The site on this corrinoid adenosyltransferase poses a mixed chemical problem: its helices and an adjoining loop set greasy side chains beside charged ones, so a minibinder has to cover hydrocarbon without stranding a charge. All structures and binding outcomes here are predictions from a model, and none is measured.

Target: MKITTKTGDQGSTDVRNQRLEKDHPLIGTLGLIDEVMASFIYAQANYPEKLDEFKDRVQELVLMSAIVAGYKTIDAFKQELITNLETTIDAVQHLDLDWYYPFNDVYRATLNVLRTQVRKMERSIIATFKETTDYPIIRIYVNRLSDYIFALMNKV

Starting binder: GVSATNIMKLLRIAFNYLDATGNDDYEHFFILLDLFRELETDEEAEEFLEMLQSMTVDEMKEYIESQ

The two are predicted to dock like this:
């Protein structure tokens, strides 16, 4: 559907630019997904033996970006992506985990930075889905993703 | 259809363009996305991406504005 430019309807060009350009949350969310992918790669590159699995997380985020941008359908995003995260989360569920500030521990500090970036991306995705198409499976995946990173911080 | 790899290449081109132009209105970003959405094969996508990658920022701006 094309946007009308008739002067009588609206302040044409200025209103259109404001509506389409400044308030559209999709661009912010796609940018945050890209930032999170970069941080997964940064962590993997620094700890390749411990974090080889982050290669899979990056591929999952690539697929998520393609869906959010509207190029792939949601049925490509399988439930097993969530189940795989939950396996790692469940492995530490029996521990009495307390919040930890990983001073002097660059590995866990790197994971903690990534965890906070994932939570920022999650908030952006929630806001974007309110304005566009909601994908509950993606919301669940990104919610689990920060827990997955926290679980990794608490593994030996 | 078009592969996730080629979709990611487009997104990175569009973000690099937005950064290079300081474009507050984001209209050009969405025009690039819409043009790419019309492509049906990876061969079409790769040709389009190669064309974009051969352009300077000013050439890409003129291209987008002509669409």
């Amino acid at each position: 559907m094309k946007i009308t430019t008739k002067t009588g309807d609206q302040g044409s060009t200025d209103v259109r630019n404001q509506r389409l350009e400044k308030d559209h949350p999709l661009i912010g969310t796609l940018g945050l997904i890209d930032e999170v992918m970069a941080s997964f790669i940064y962590a993997q590159a620094n700890y390749p033996e411990k974090l080889d699995e982050f290669k899979d997380r990056v591929q999952e985020l690539v697929l998520m970006s393609a869906i959010v941008a509207g190029y792939k359908t949601i049925d490509a995003f399988k439930q097993e992506l969530i189940t795989n995260l939950e396996t790692t989360i469940d492995a530490v569920q029996h521990l009495d985990l307390d919040w930890y500030y990983p001073f002097n521990d660059v590995y866990r500090a790197t994971l903690n930075v990534l965890r906070t970036q994932v939570r920022k991306m999650e908030r952006s995705i929630i806001a974007t889905f309110k304005e566009t198409t909601d994908y509950p499976i993606i919301r669940i995946y990104v919610n689990r993703l920060s827990d997955y990173i926290f679980a990794l911080m608490n593994k030996v | 259809g078009v592969s996730a790899t080629n979709i990611m290449k487009l997104l990175r081109i569009a973000f690099n363009y937005l950064d290079a132009t300081g474009n507050d209105d984001y209209e050009h970003f969405f025009i690039l996305l819409d043009l790419f959405r019309e492509l049906e094969t990876d061969e079409e996508a790769e040709e389009f991406l190669e064309m974009l990658q051969s352009m300077t920022v000013d050439e890409m701006k003129e291209y987008i504005e002509s669409q």

The binder engages through helix 1 (I7, M8, L11, R12, F15) and helix 2 (Y26, E27, F29, F30, L33, F36, R37). Each step edits the baseline, the best design so far.

Step 1. With A4D in helix 1, predicted binding stays about flat. Alanine only grazes target V62 and K72, whereas aspartate rests against both and pairs with the lysine's charge. Binder V2 and I7 lose their contacts with that lysine, which may cancel the gain. The baseline keeps A4.

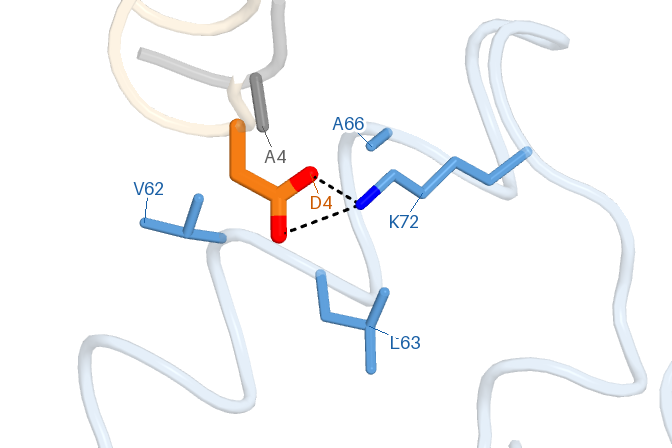
A4D beside target V62 and K72, with the old side chain gray, the new one orange and target residues blue. Throughout, dashed lines are the polar contacts of just the one model drawn; the description keeps to bonds found in a majority of the models.

Step 2. F15Y leaves the modelled hold on the target looser. Phenylalanine lies on target L30 and G31, while the tyrosine variant has no reliable placement. A hydroxyl may be hard to accommodate on this tight, nonpolar patch. The edit is dropped.

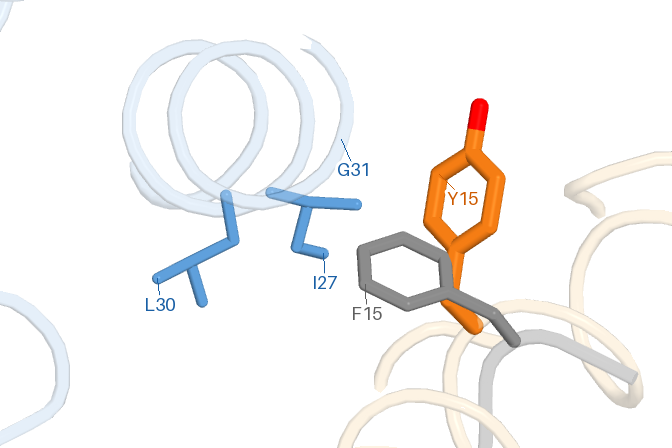
F15Y near target I27, L30 and G31.

Step 3. On this prediction, I7Y+F15N makes binding weaker. Binder I7 normally nestles among target A66, Y71 and K72. With a bulky ring there and a polar amide at 15, the model cannot dock the binder confidently. Either edit could be responsible, and neither is kept.

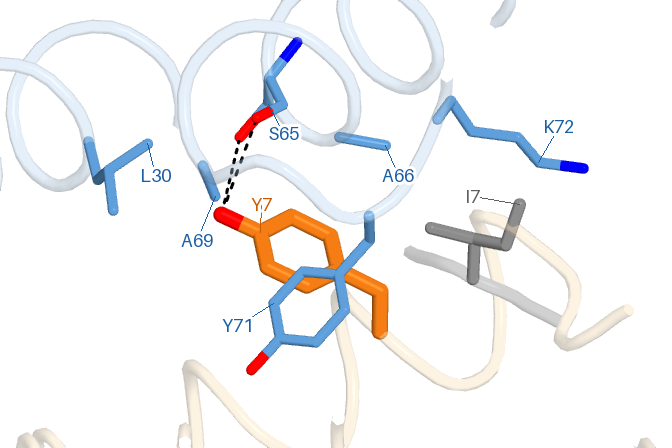
I7Y among target A66, Y71 and K72.

Step 4. The E27D+F30Y variant probably binds more strongly. In helix 2, the shorter acid loses the salt bridge to target R16, and the new tyrosine touches target I27 but no longer L26. Binder F15 also reaches target I27. These contacts do not readily explain the gain, but the pair enters the baseline.

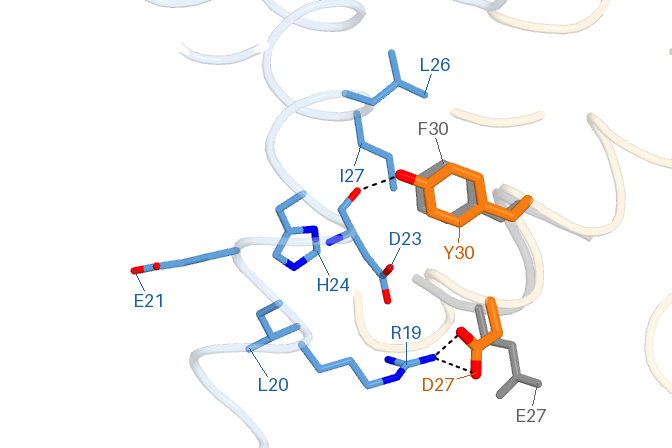
F30Y and E27D with target R19, L26 and I27.

Step 5. What Y30F produces is weaker predicted binding. Both rings sit on target I27, so the contacts offer no reason. With D27 unchanged, the comparison does show that tyrosine helps in this background, and it stays.

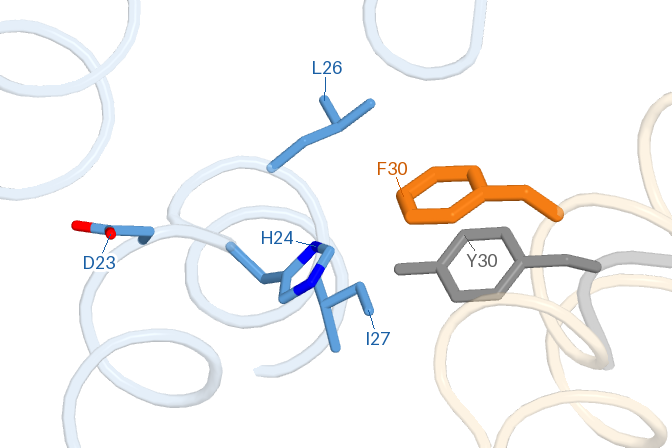
Y30F near target H24, L26 and I27.

Step 6. For F15L, the model expects binding to rise. The ring spans target I27, L30 and G31, while leucine touches only G31. The binder shifts, bringing its M8 onto target D34, L11 onto target S65 and L18 onto target I27, though binder R37 loses a hydrogen bond to the target A69 backbone. A smaller side chain plausibly lets helix 1 seat better. L15 joins the baseline.

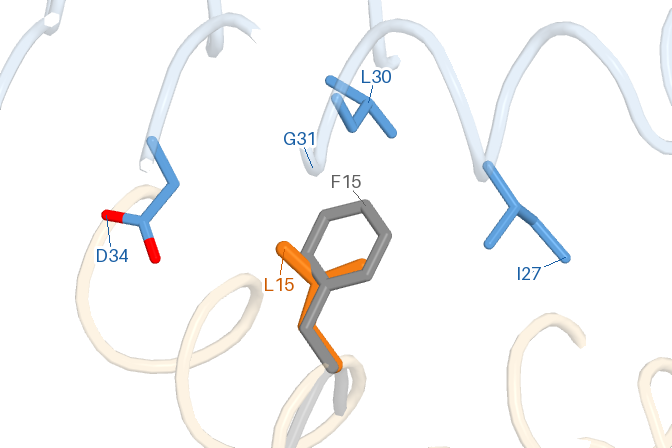
F15L by target I27, L30 and G31, with the old binder laid onto the new pose.

Step 7. If Y26W is applied to helix 2, predicted binding goes down. The indole extends the contact from target I27 to L20 and H24, but the binder moves and its Y30 leaves target R19. The extra bulk may disturb more than it adds, and Y26 remains.

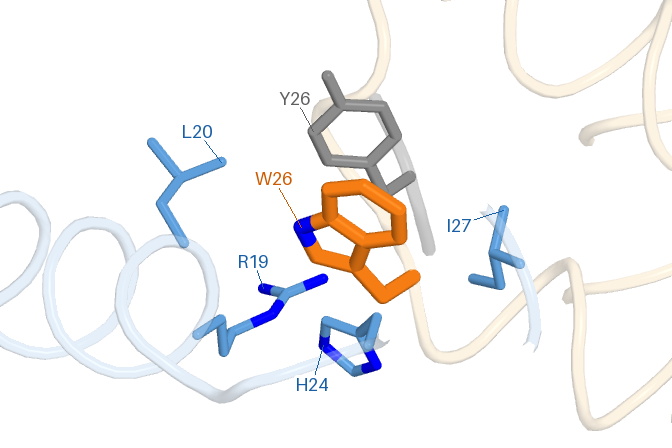
Y26W near target L20, H24 and I27.

Step 8. F29M+R37Q leaves the computed hold far looser, with no dependable docking. In the baseline, binder F29 covers target I27 and L30. Binder R37 lies along target Y71 and hydrogen-bonds to the G70 backbone, despite the nearby positive charge of target R19. Losing the ring or the long donor could outweigh any relief of repulsion. Both edits are discarded.

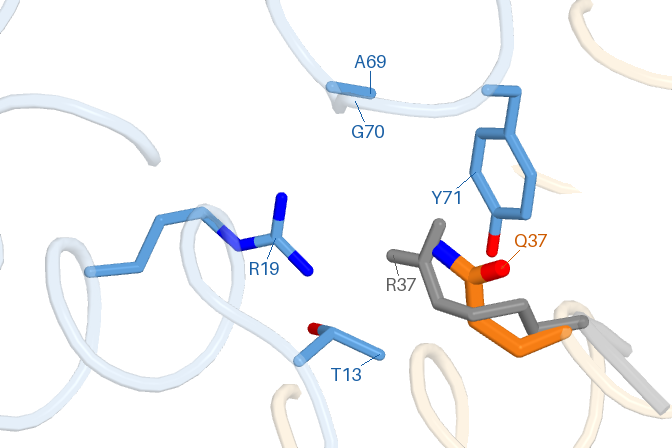
R37Q near target R19, G70 and Y71, with the variant laid onto the earlier design's pose.

Step 9. On this prediction, Y30F, now alongside L15, makes binding stronger. Tyrosine touches target R19, L26 and I27, and phenylalanine exchanges R19 for H24. The binder shifts, and its R37 hydrogen bond moves from the backbone of target G70 to A69. Only F15L separates this background from that of step 5, so the preferred ring apparently depends on how helix 1 sits. F30 is carried forward.

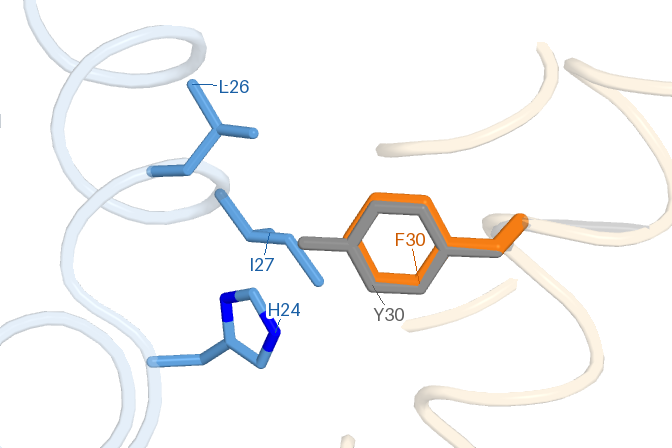
Y30F by target H24, L26 and I27, with the old binder laid onto the new pose.

Step 10. The Y26E variant probably binds about as strongly. Tyrosine spreads over target L20, D23, H24 and I27, whereas glutamate retains only I27. The wider coverage seems to be worth little. The baseline is unchanged.

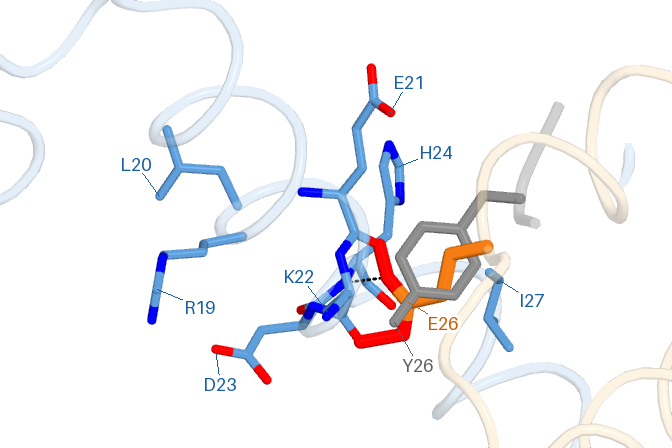
Y26E near target L20, D23, H24 and I27.

Step 11. What T5E+L11I+D24E produces is tighter predicted binding, in a shifted pose. Threonine just brushes target V62, while the longer glutamate hydrogen-bonds to target Q59. Isoleucine keeps leucine's partners, target L30, S65 and A69. In the binder's loop, D24 skims target R16 and E24 has no lasting contact. The new hydrogen bond is a plausible contributor, but no variant isolates it. All three edits enter the baseline.

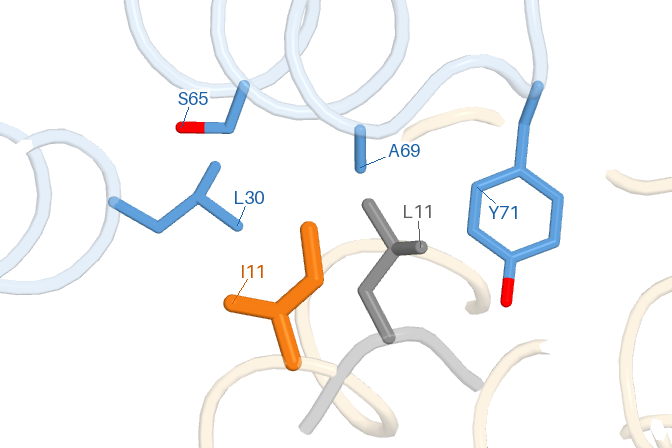
L11I among target L30, S65 and A69.

Step 12. For Y26F, the model expects binding to hold roughly level. Either ring rests on target H24 and I27, suggesting that the hydroxyl is dispensable. Y26 stays.

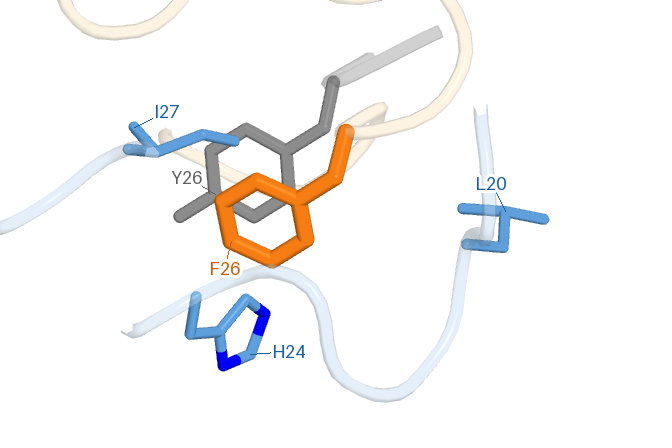
Y26F near target H24 and I27.

Step 13. If E5W+L15Y+R37L is applied, predicted binding falls steeply and the placement becomes uncertain. The side chains that hydrogen-bond to target Q59 and the G70 backbone are gone, and tyrosine replaces the leucine facing target G31. That echoes step 2, although the blame cannot be divided here. None is kept.

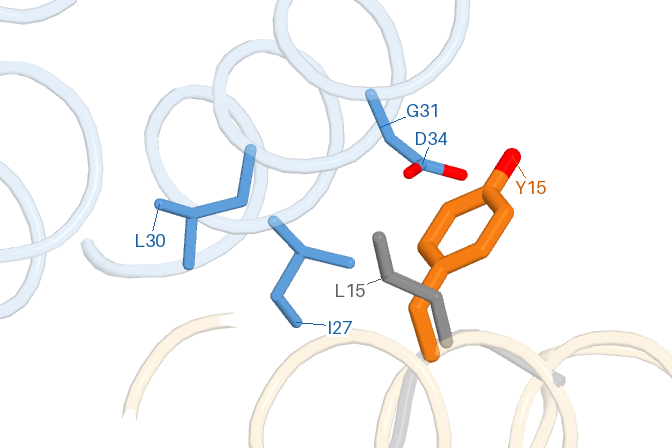
L15Y near target L30, G31 and D34.

Step 14. F29V+F30K leaves the modelled hold looser. Valine retains target I27 but falls short of L30. Lysine finds no steady partner where phenylalanine covers target D23, L26 and I27. Binder A4 and L18 also lose contact. Reduced hydrophobic burial is the likely cost, and both rings stay.

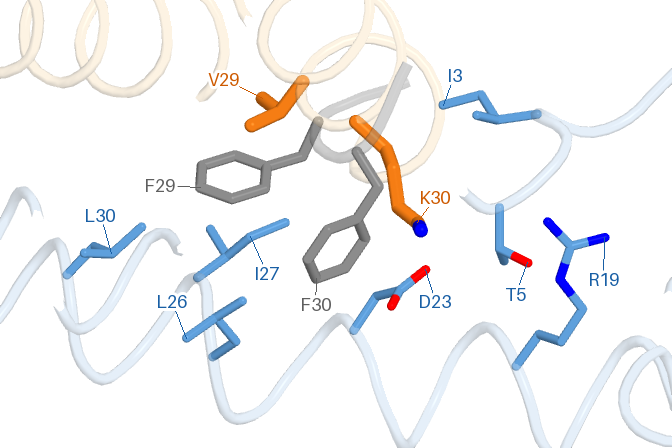
F30K and F29V near target L26, I27 and L30.

Step 15. On this prediction, L33V in helix 2 makes binding weaker. Both residues lean on target Y71 and make a backbone hydrogen bond with it, so the contacts do not explain the loss. Valine's shorter reach or lower helix propensity may matter. L33 is retained.

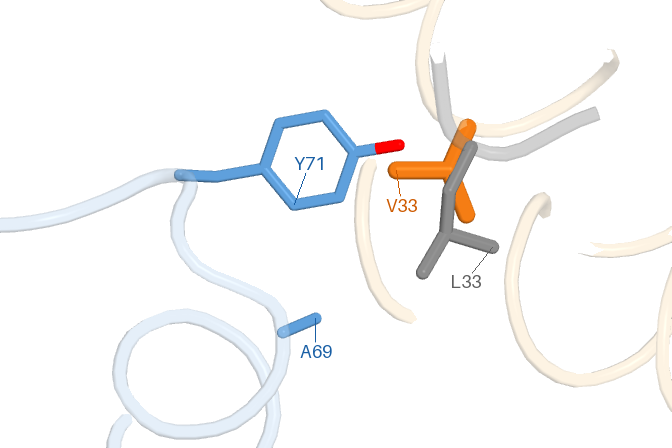
L33V near target A69 and Y71.

Step 16. The I7M variant probably binds far less strongly. Isoleucine fits among target A66, Y71 and K72, but methionine touches only Y71. Binder V2 gains contact with that tyrosine, while binder L33 loses it and I11 leaves target A69. The compact, branched shape seems to organize this corner for both helices. I7 stays.

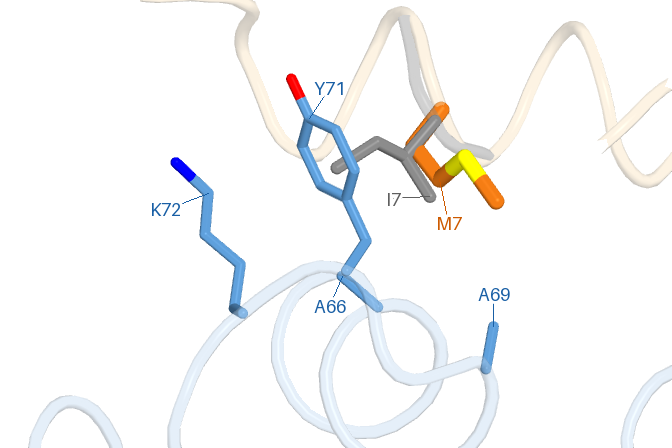
I7M among target A66, Y71 and K72.

The best design is the baseline from step 11, carrying T5E+L11I+F15L+D24E+E27D. It is predicted to bind far better than the start, with a confidently modelled interface.

Final binder: GVSAENIMKLIRIALNYLDATGNEDYDHFFILLDLFRELETDEEAEEFLEMLQSMTVDEMKEYIESQ

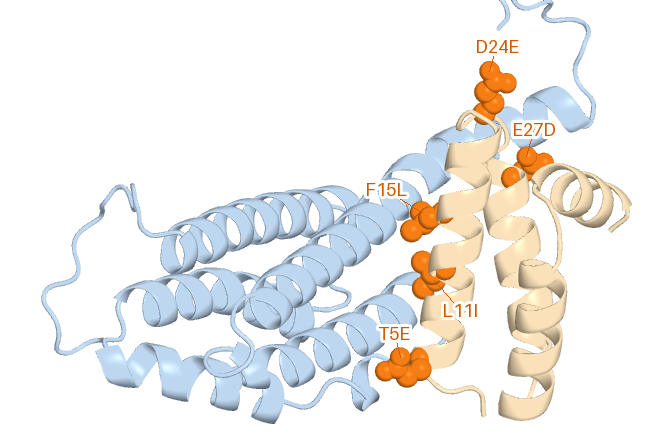
The final complex, with the target pale blue, the binder pale orange and side chains that differ from the start as orange spheres.

For this target, the predictions favor a closely fitted hydrophobic core. Helix 1 supplies isoleucine at 7 against target A66, Y71 and K72, an aliphatic residue at 11 against target L30, S65 and A69, and leucine at 15 over target G31. Helix 2 supplies rings at 29 and 30 around target I27, with phenylalanine preferred at 30 once L15 is present, and leucine at 33 against target Y71.

Polar contacts accompany this core in the final model, though none is tested alone. Binder E5 bonds to target Q59 and binder R37 to the target G70 backbone. Salt bridges join binder R12 to target D34, binder D34 to target R19, and binder D27, now engaged, to target R16.

Binder position 4 tolerates aspartate, and 26 accepts glutamate or phenylalanine. The predictions argue against methionine at 7, tyrosine at 15, tryptophan at 26, valine at 33 and removing the rings at 29 and 30 together. They also favor retesting a side chain after the pose moves, since its value can reverse.